Student: What is the target?

Tutor: The PP5 protein of Symbiodinium, possibly just one domain. Its site is mostly helical, mixing charged side chains with nonpolar ones. All structures and outcomes here are computed by a prediction model, with nothing measured in a lab.

Student: The target sequence is: MAEAERVRQQGNMAVKAGHWREAIEFYTQALGLVGMHTGCREHALILGNRCHCYMRLGRHGDARADAERAVEVDPTYTKGLYRLALCQKELSDLAGAWESATRAAALEPTNPEISVLQATIARLEG

The starting minibinder is: SEDAEELKRLVRRLMRLLRERRRRFRRRMRRGEVDVDESQFEEELYENFMEYLEDILDALDEGMSEERIRELRRMVEKIIRQLEGQ

Folding the sequences together gives this model.
């Protein structure tokens, strides 16, 4: 647990430096360290962070897989649902994007970032 | 029309709120005061939505149905309320 958190923080530092590939390597290492005994929240957080890095590299399919897994691990992880919606939007799955964004909005109904995302998705369908 | 002019005013207000939010966010980011995930997330969201708002202004100049104006007005007012109430 402490080792996985330390490695996750190394990934966060790589992200701050704009080193997306190195960050992915650290997050992948952290995922291997967490095992089955890690709480759903921490597993989902690492997946969400790696998803973000994949999106920055334009690897939207890999990003979606991580976001889907993060939401499966913790269905109340609003940021995971938001990132899943973004990935689905980039992959032209607008129905999926709307569903994911709507679930995020139910969890945080006054969050303007989610409302903006919903508006953006609606624009593309429309 | 009066409804179209009102929507333009609301859209411009929302754009000003978002620009100010972005300026504050960038200052905090330069000082290392924000989560790295949040910084990237915020910039991506702002860029896409600002383009949409600009497109709304252009569409209003070209002519827009009253039904569409009402829909957009509800969306813009909601986001303004969220930004000002949070």

Each variant is compared with the parent, the best design so far. The binder's Gln40, in helix 2, touches target Trp20 and His52 and hydrogen-bonds to Arg56. Its Gln82, in helix 3, contacts target Pro109, Thr110, Pro112 and Ser115. Is binding impaired by Gln40→Met/Gln82→Glu?

Tutor: No, it's predicted to be preserved, and the parent stays. The pose shifts, with Met40 against target Val15, Asn49 and His52, while Glu82 only grazes Pro112. New packing may offset the lost hydrogen bonds.

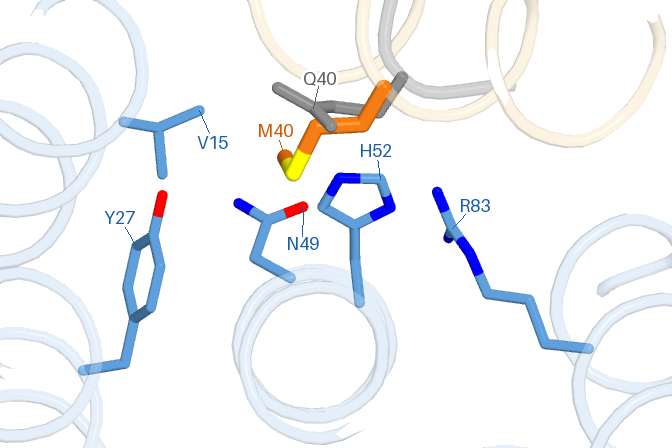
Gln40→Met near target Val15, Asn49 and His52, with the old binder laid onto the new pose; old side chains are gray, new ones orange and target residues blue. In every panel, a dashed line is a polar contact in that particular model; a bond that most other predictions lack is treated as absent in the text.

Student: Binder Lys78, in helix 3, just brushes target Ser115. What's the verdict on Gln40→Glu/Lys78→Arg?

Tutor: Very unfavourable, with much weaker predicted binding. The model can't place this variant reliably, so no contacts explain the drop, and neither change can be singled out.

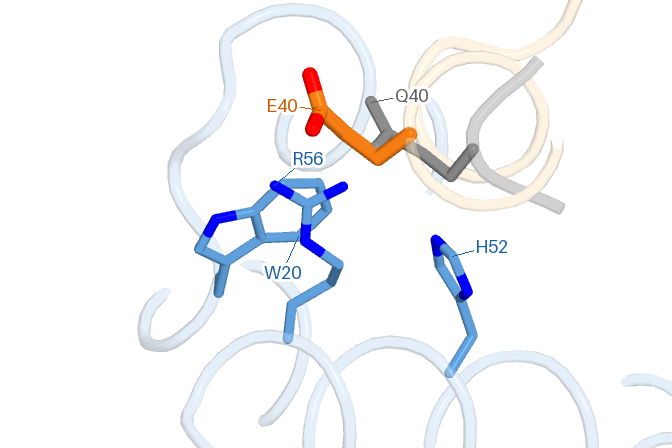
Gln40→Glu near target Trp20, His52 and Arg56, with the variant laid onto the earlier pose.

Student: Binder Glu77, also in helix 3, has no lasting contact, and Gln82 still hydrogen-bonds to target Pro109 and Ser115. How does Glu77→Arg/Gln82→Glu bind compared with the parent?

Tutor: Far more weakly, the model predicts, again without a trustworthy pose. Glu82 is tolerated alongside Met40, so I suspect the charge reversal at 77, or this particular pairing.

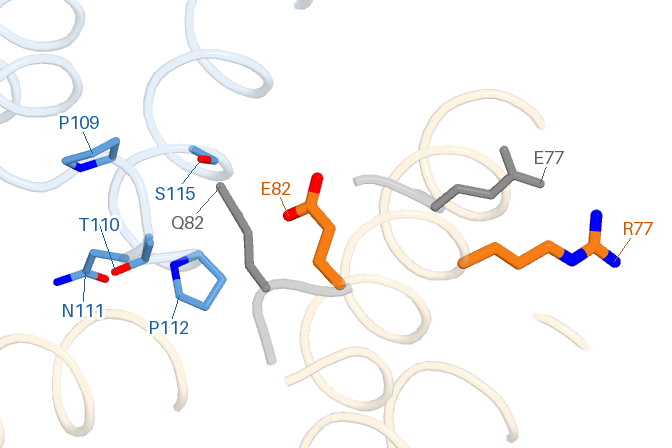
Glu77→Arg/Gln82→Glu, with target Pro109, Thr110, Pro112 and Ser115.

Student: Binder Leu45, in helix 2, rests on target Tyr82, Glu113 and Val116, and Leu83, in helix 3, on Pro112. Does Leu45→Ala/Leu83→Val improve binding, or is it a liability?

Tutor: It improves predicted binding and becomes the parent. Ala45 touches only Glu113, and Val83 keeps Pro112. The pose shifts, bringing binder Asp37 into a salt bridge with target Lys79, and Phe41 against that lysine. Smaller side chains may let the helices seat better, though the two changes share the credit.

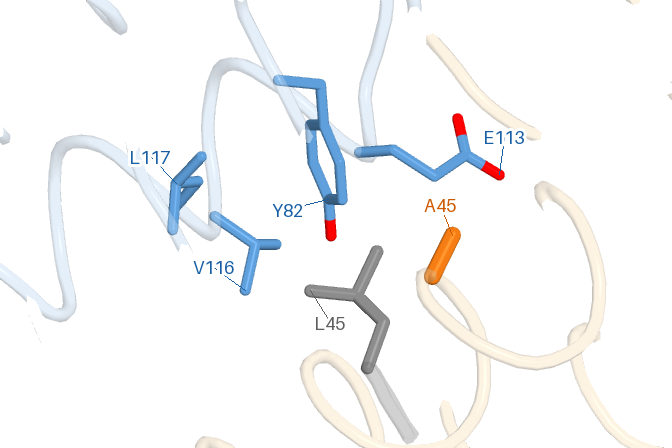
Leu45→Ala, with target Tyr82, Glu113 and Val116.

Student: Binder Glu44, in helix 2, hydrogen-bonds to target His52, touches Met55 and forms a salt bridge with Arg83. Is binding impaired by Glu44→Trp?

Tutor: Yes, severely, in the prediction. Trp44 lies against those residues plus Leu86, without the polar bonds. The large, rigid ring probably fits poorly, despite touching more of the target.

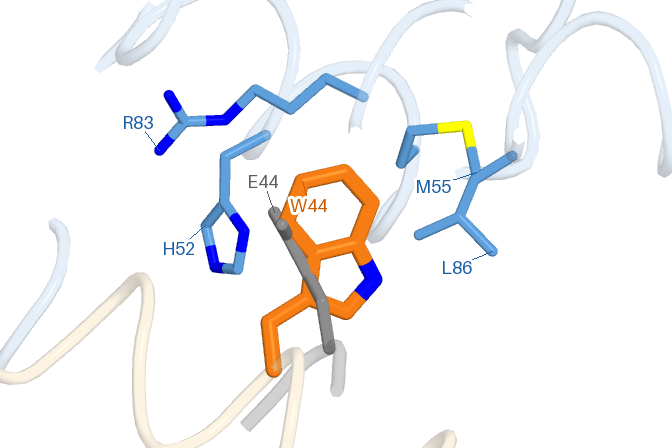
Glu44→Trp among target His52, Met55, Arg83 and Leu86.

Student: Binder Arg21, in helix 1, makes a salt bridge with target Glu113, and Asp55, in helix 2, makes one with Arg123. What's the verdict on Arg21→Phe/Asp55→Glu?

Tutor: Strongly unfavourable: computed binding is far weaker. Phe21 finds no stable partner, and Glu55 hardly reaches Arg123. Leaving Glu113 without its countercharge may be costly, but that isn't isolated.

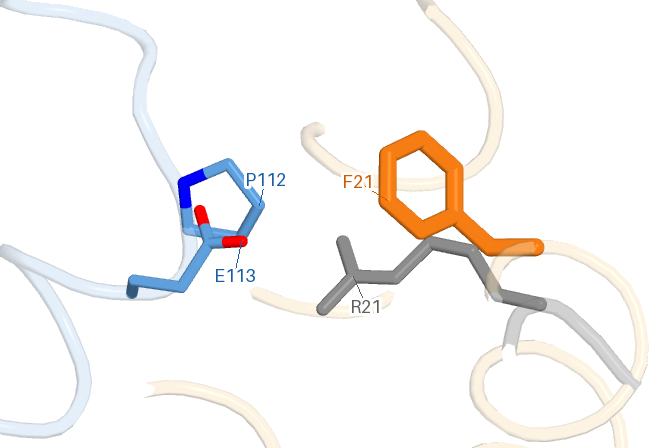
Arg21→Phe near target Pro112 and Glu113.

Student: Binder Phe41, in helix 2, lies on target Lys79 and Tyr82. Ala45 touches Glu113, and Gln82 contacts Thr110, Pro112 and Ser115. How does Phe41→His/Ala45→Met/Gln82→Leu compare?

Tutor: It's expected to bind more weakly than the parent. His41 keeps its neighbours and hydrogen-bonds to Glu113, Met45 stays on Glu113, and Leu82 retains only Pro112. Binder Val83 comes off Pro112. Restored bulk at 45 or a more polar ring at 41 could disturb the fit.

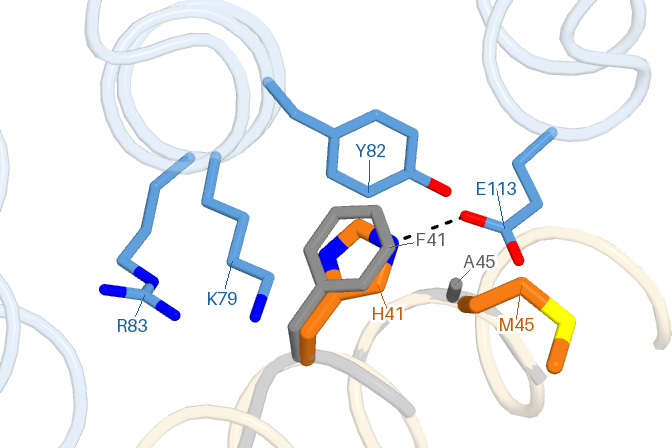
Phe41→His/Ala45→Met, with target Lys79, Tyr82 and Glu113.

Student: Binder Phe49, in helix 2, covers target Pro112, Glu113 and Val116, while Asp55 pairs with Arg123. Is Phe49→Trp/Asp55→Ala an improvement or a liability?

Tutor: A predicted liability. Trp49 keeps the same partners, and Ala55 touches Arg123 without a salt bridge. Binder Val83 and Gln86 lose Pro112, so the bigger ring may be nudging helix 3 away.

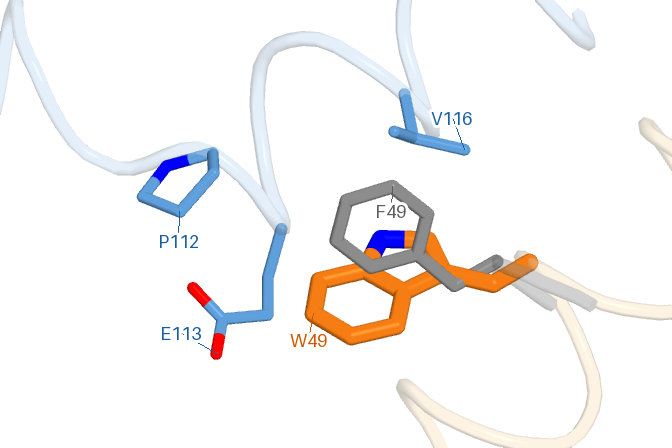
Phe49→Trp against target Pro112, Glu113 and Val116.

Student: Back to binder Phe41, on target Lys79 and Tyr82. Is binding impaired by Phe41→Met alone?

Tutor: Yes, the model has it impaired. Met41 touches both residues, but binder Asp37 loses its salt bridges to target Lys79 and Arg83. The phenyl ring's shape may help hold that arrangement.

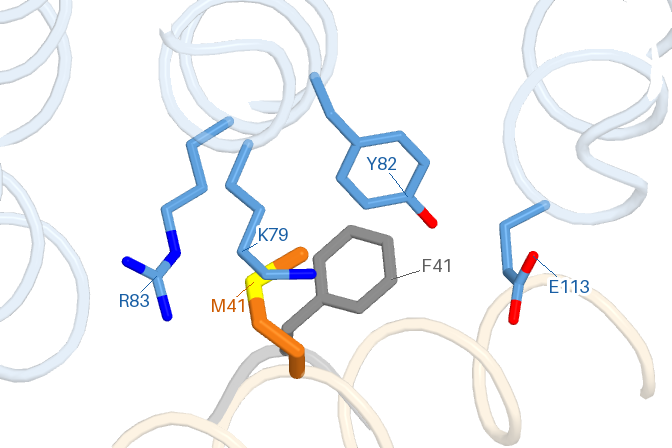
Phe41→Met, with target Lys79, Tyr82 and Arg83.

Student: Binder Asn48, in helix 2, touches target Leu86. What's the verdict on Asn48→Gln?

Tutor: Favourable: predicted binding improves, making this the parent. Gln48 still touches Leu86, and binder Tyr52 loses target Thr120, so the contacts don't explain the gain. Perhaps the extra methylene fills the space better.

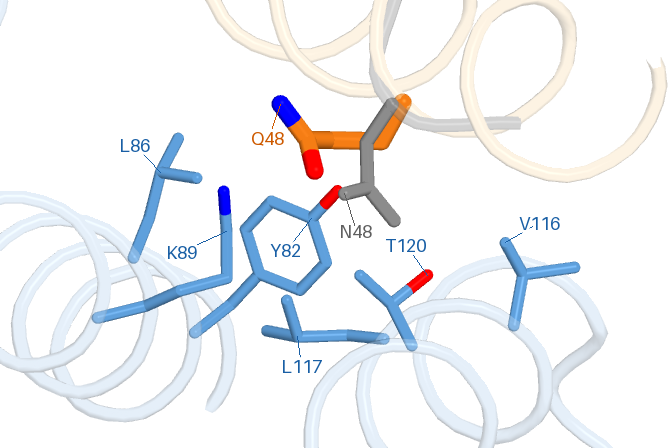
Asn48→Gln near target Leu86, Leu117 and Thr120.

Student: Binder Gln40 now hydrogen-bonds to target Asn49 and touches His52, while Glu44 holds His52, Met55 and Arg83. How does Gln40→Met/Glu44→Phe bind relative to the parent?

Tutor: More weakly, by prediction. Met40 meets target Val15, Asn49 and His52, and Phe44 meets His52, Met55, Arg56 and Leu86. Binder Glu43 loses its salt bridge to Arg56. Given the tryptophan result, the ring at 44 is the likelier cause.

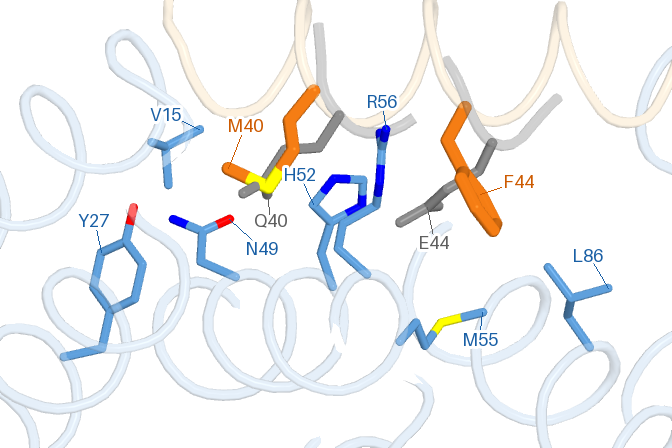
Gln40→Met/Glu44→Phe, with target Val15, Asn49, His52, Met55, Arg56 and Leu86.

Student: Binder Ala59, in helix 2, only skims target Arg123. Met75, in helix 3, touches Ala119, and Gln40 is as before. Does Gln40→Met/Ala59→Asp/Met75→Phe help or hurt?

Tutor: It helps predicted binding, and all three changes carry forward. Met40 sits on target Val15, Asn49 and His52, Asp59 forms a salt bridge with Arg123, and Phe75 spreads over Ser115, Val116 and Ala119. Binder Gln48 also reaches Leu117 and hydrogen-bonds to Thr120. Charge pairing and broader nonpolar coverage could both contribute.

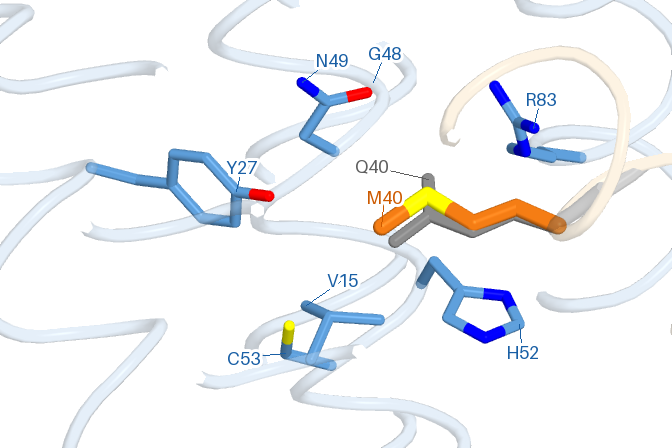
Gln40→Met among target Val15, Tyr27, Asn49 and His52.

Student: Binder Gln82 now touches only target Pro112. Is binding impaired by Gln82→Glu alone?

Tutor: No, computed binding is preserved, and the parent stays. Glu82 keeps that contact, which probably needs no amide group.

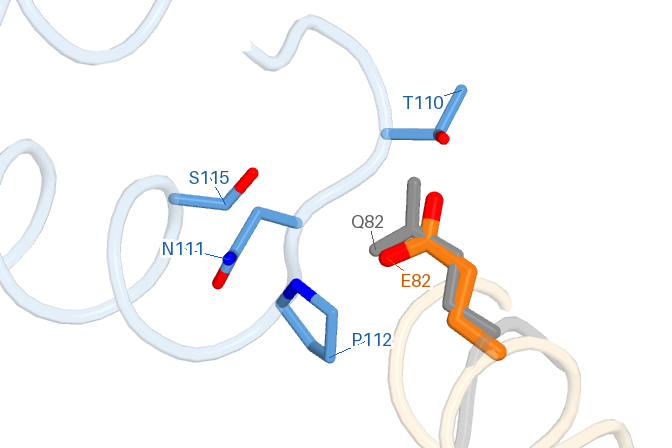
Gln82→Glu beside target Pro112 and Ser115.

Student: In helix 2, binder Val36 touches target Asn12, Val15 and Lys16, and Glu44 still bonds to His52 and Arg83. In helix 3, Ile79 touches Pro112 and Val116. What's the verdict on Val36→Gly/Glu44→Leu/Ile79→Leu?

Tutor: Neutral. Predicted binding is about unchanged, so nothing carries forward. Gly36 just grazes Asn12, Leu79 keeps both partners, and Leu44 nestles against target Met55, Tyr82 and Leu86. Nonpolar packing may compensate for Glu44's lost polar bonds.

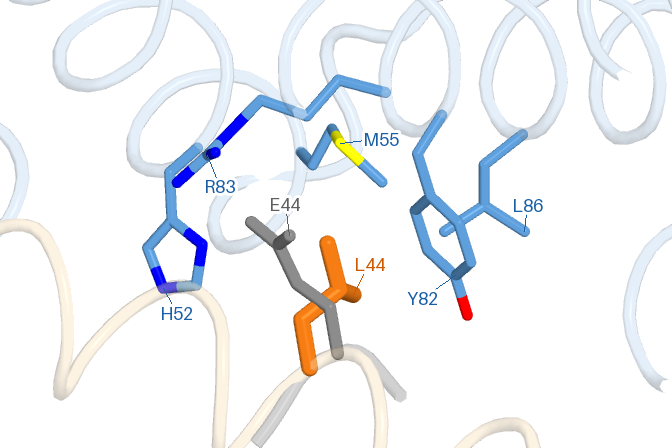
Glu44→Leu near target Met55, Tyr82 and Leu86.

Student: With binder Glu44 paired to target Arg83, Asp55 to Arg123, and Gln82 on Pro112, how does Glu44→Leu/Asp55→Ala/Gln82→Glu compare?

Tutor: It's modelled to bind much as the parent does, and isn't kept. Leu44 packs as before, Ala55 touches Arg123, and Glu82 touches Thr110 and Pro112. Binder Asp59 may make the salt bridge from 55 dispensable. Leucine's tolerance also suggests that the rings at 44 suffer from their shape more than from lost charge.

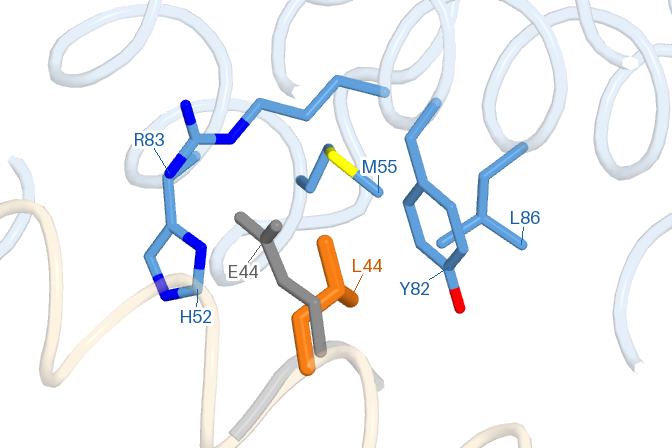
Glu44→Leu, with target His52, Met55, Tyr82, Arg83 and Leu86.

Student: Binder Phe41 lies on target Lys79 and Tyr82, Asp59 pairs with Arg123, and Phe75 covers Ser115, Val116 and Ala119. Is Phe41→Trp/Asp59→Glu/Phe75→Tyr an improvement or a liability?

Tutor: A liability, the model says. Trp41 adds Glu113, Glu59 keeps the salt bridge, and Tyr75 hydrogen-bonds to Ser115 and Val116. But binder Asp37 loses Lys79 and Arg83, and Arg68 nears the like charge of target Arg123. Trp41 is suspect, since every replacement there accompanies a drop, though it isn't isolated.

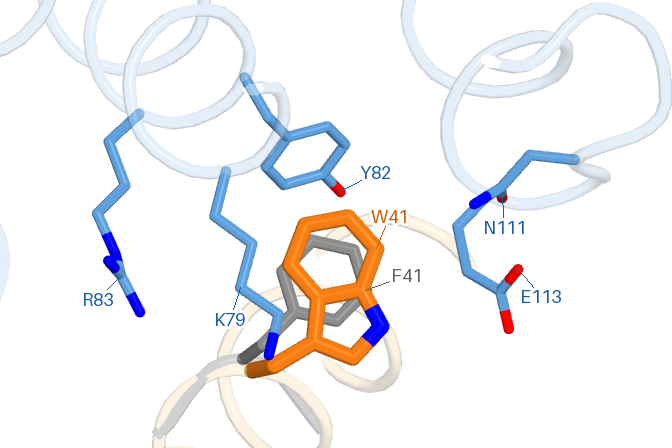
Phe41→Trp, with target Lys79, Tyr82, Arg83 and Glu113.

Student: Which design is best overall?

Tutor: The one carrying Gln40→Met/Leu45→Ala/Asn48→Gln/Ala59→Asp/Met75→Phe/Leu83→Val. It has a confidently modelled interface and is predicted to bind far better than the start.

Its sequence is: SEDAEELKRLVRRLMRLLRERRRRFRRRMRRGEVDVDESMFEEEAYEQFMEYLEDILDDLDEGMSEERIRELRRFVEKIIRQVEGQ

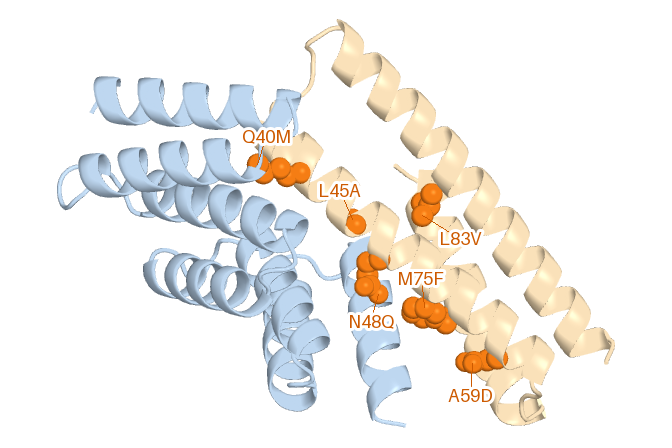
The final complex, with the target pale blue, the binder pale orange and the changed side chains as orange spheres.

Student: So what does this target want from a binder?

Tutor: The predictions favor helices 2 and 3 covering the target's Pro112, Val116 and Ala119 with nonpolar side chains: Phe49, Tyr52, Phe75, Ile79 and Val83, with a small Ala45 nearby. They favor Phe41 against target Lys79 and Tyr82, and Gln48 reaching Leu86 and Thr120. Met40 suits the patch at target Val15, though it never wins alone.

Around that packing, the best design matches charges. Binder Arg21 meets target Glu113, Asp37 meets Lys79 and Arg83, Glu43 and Glu47 meet Arg56, and Asp55 and Asp59 meet Arg123. Binder position 44 accepts glutamate or leucine, and 82 glutamine or glutamate.

The predictions argue most directly against aromatic rings at 44 and against replacing Phe41. From combined changes only, they also discourage tryptophan at 49, renewed bulk at 45, removing Arg21, and the pairs Gln40→Glu/Lys78→Arg and Glu77→Arg/Gln82→Glu.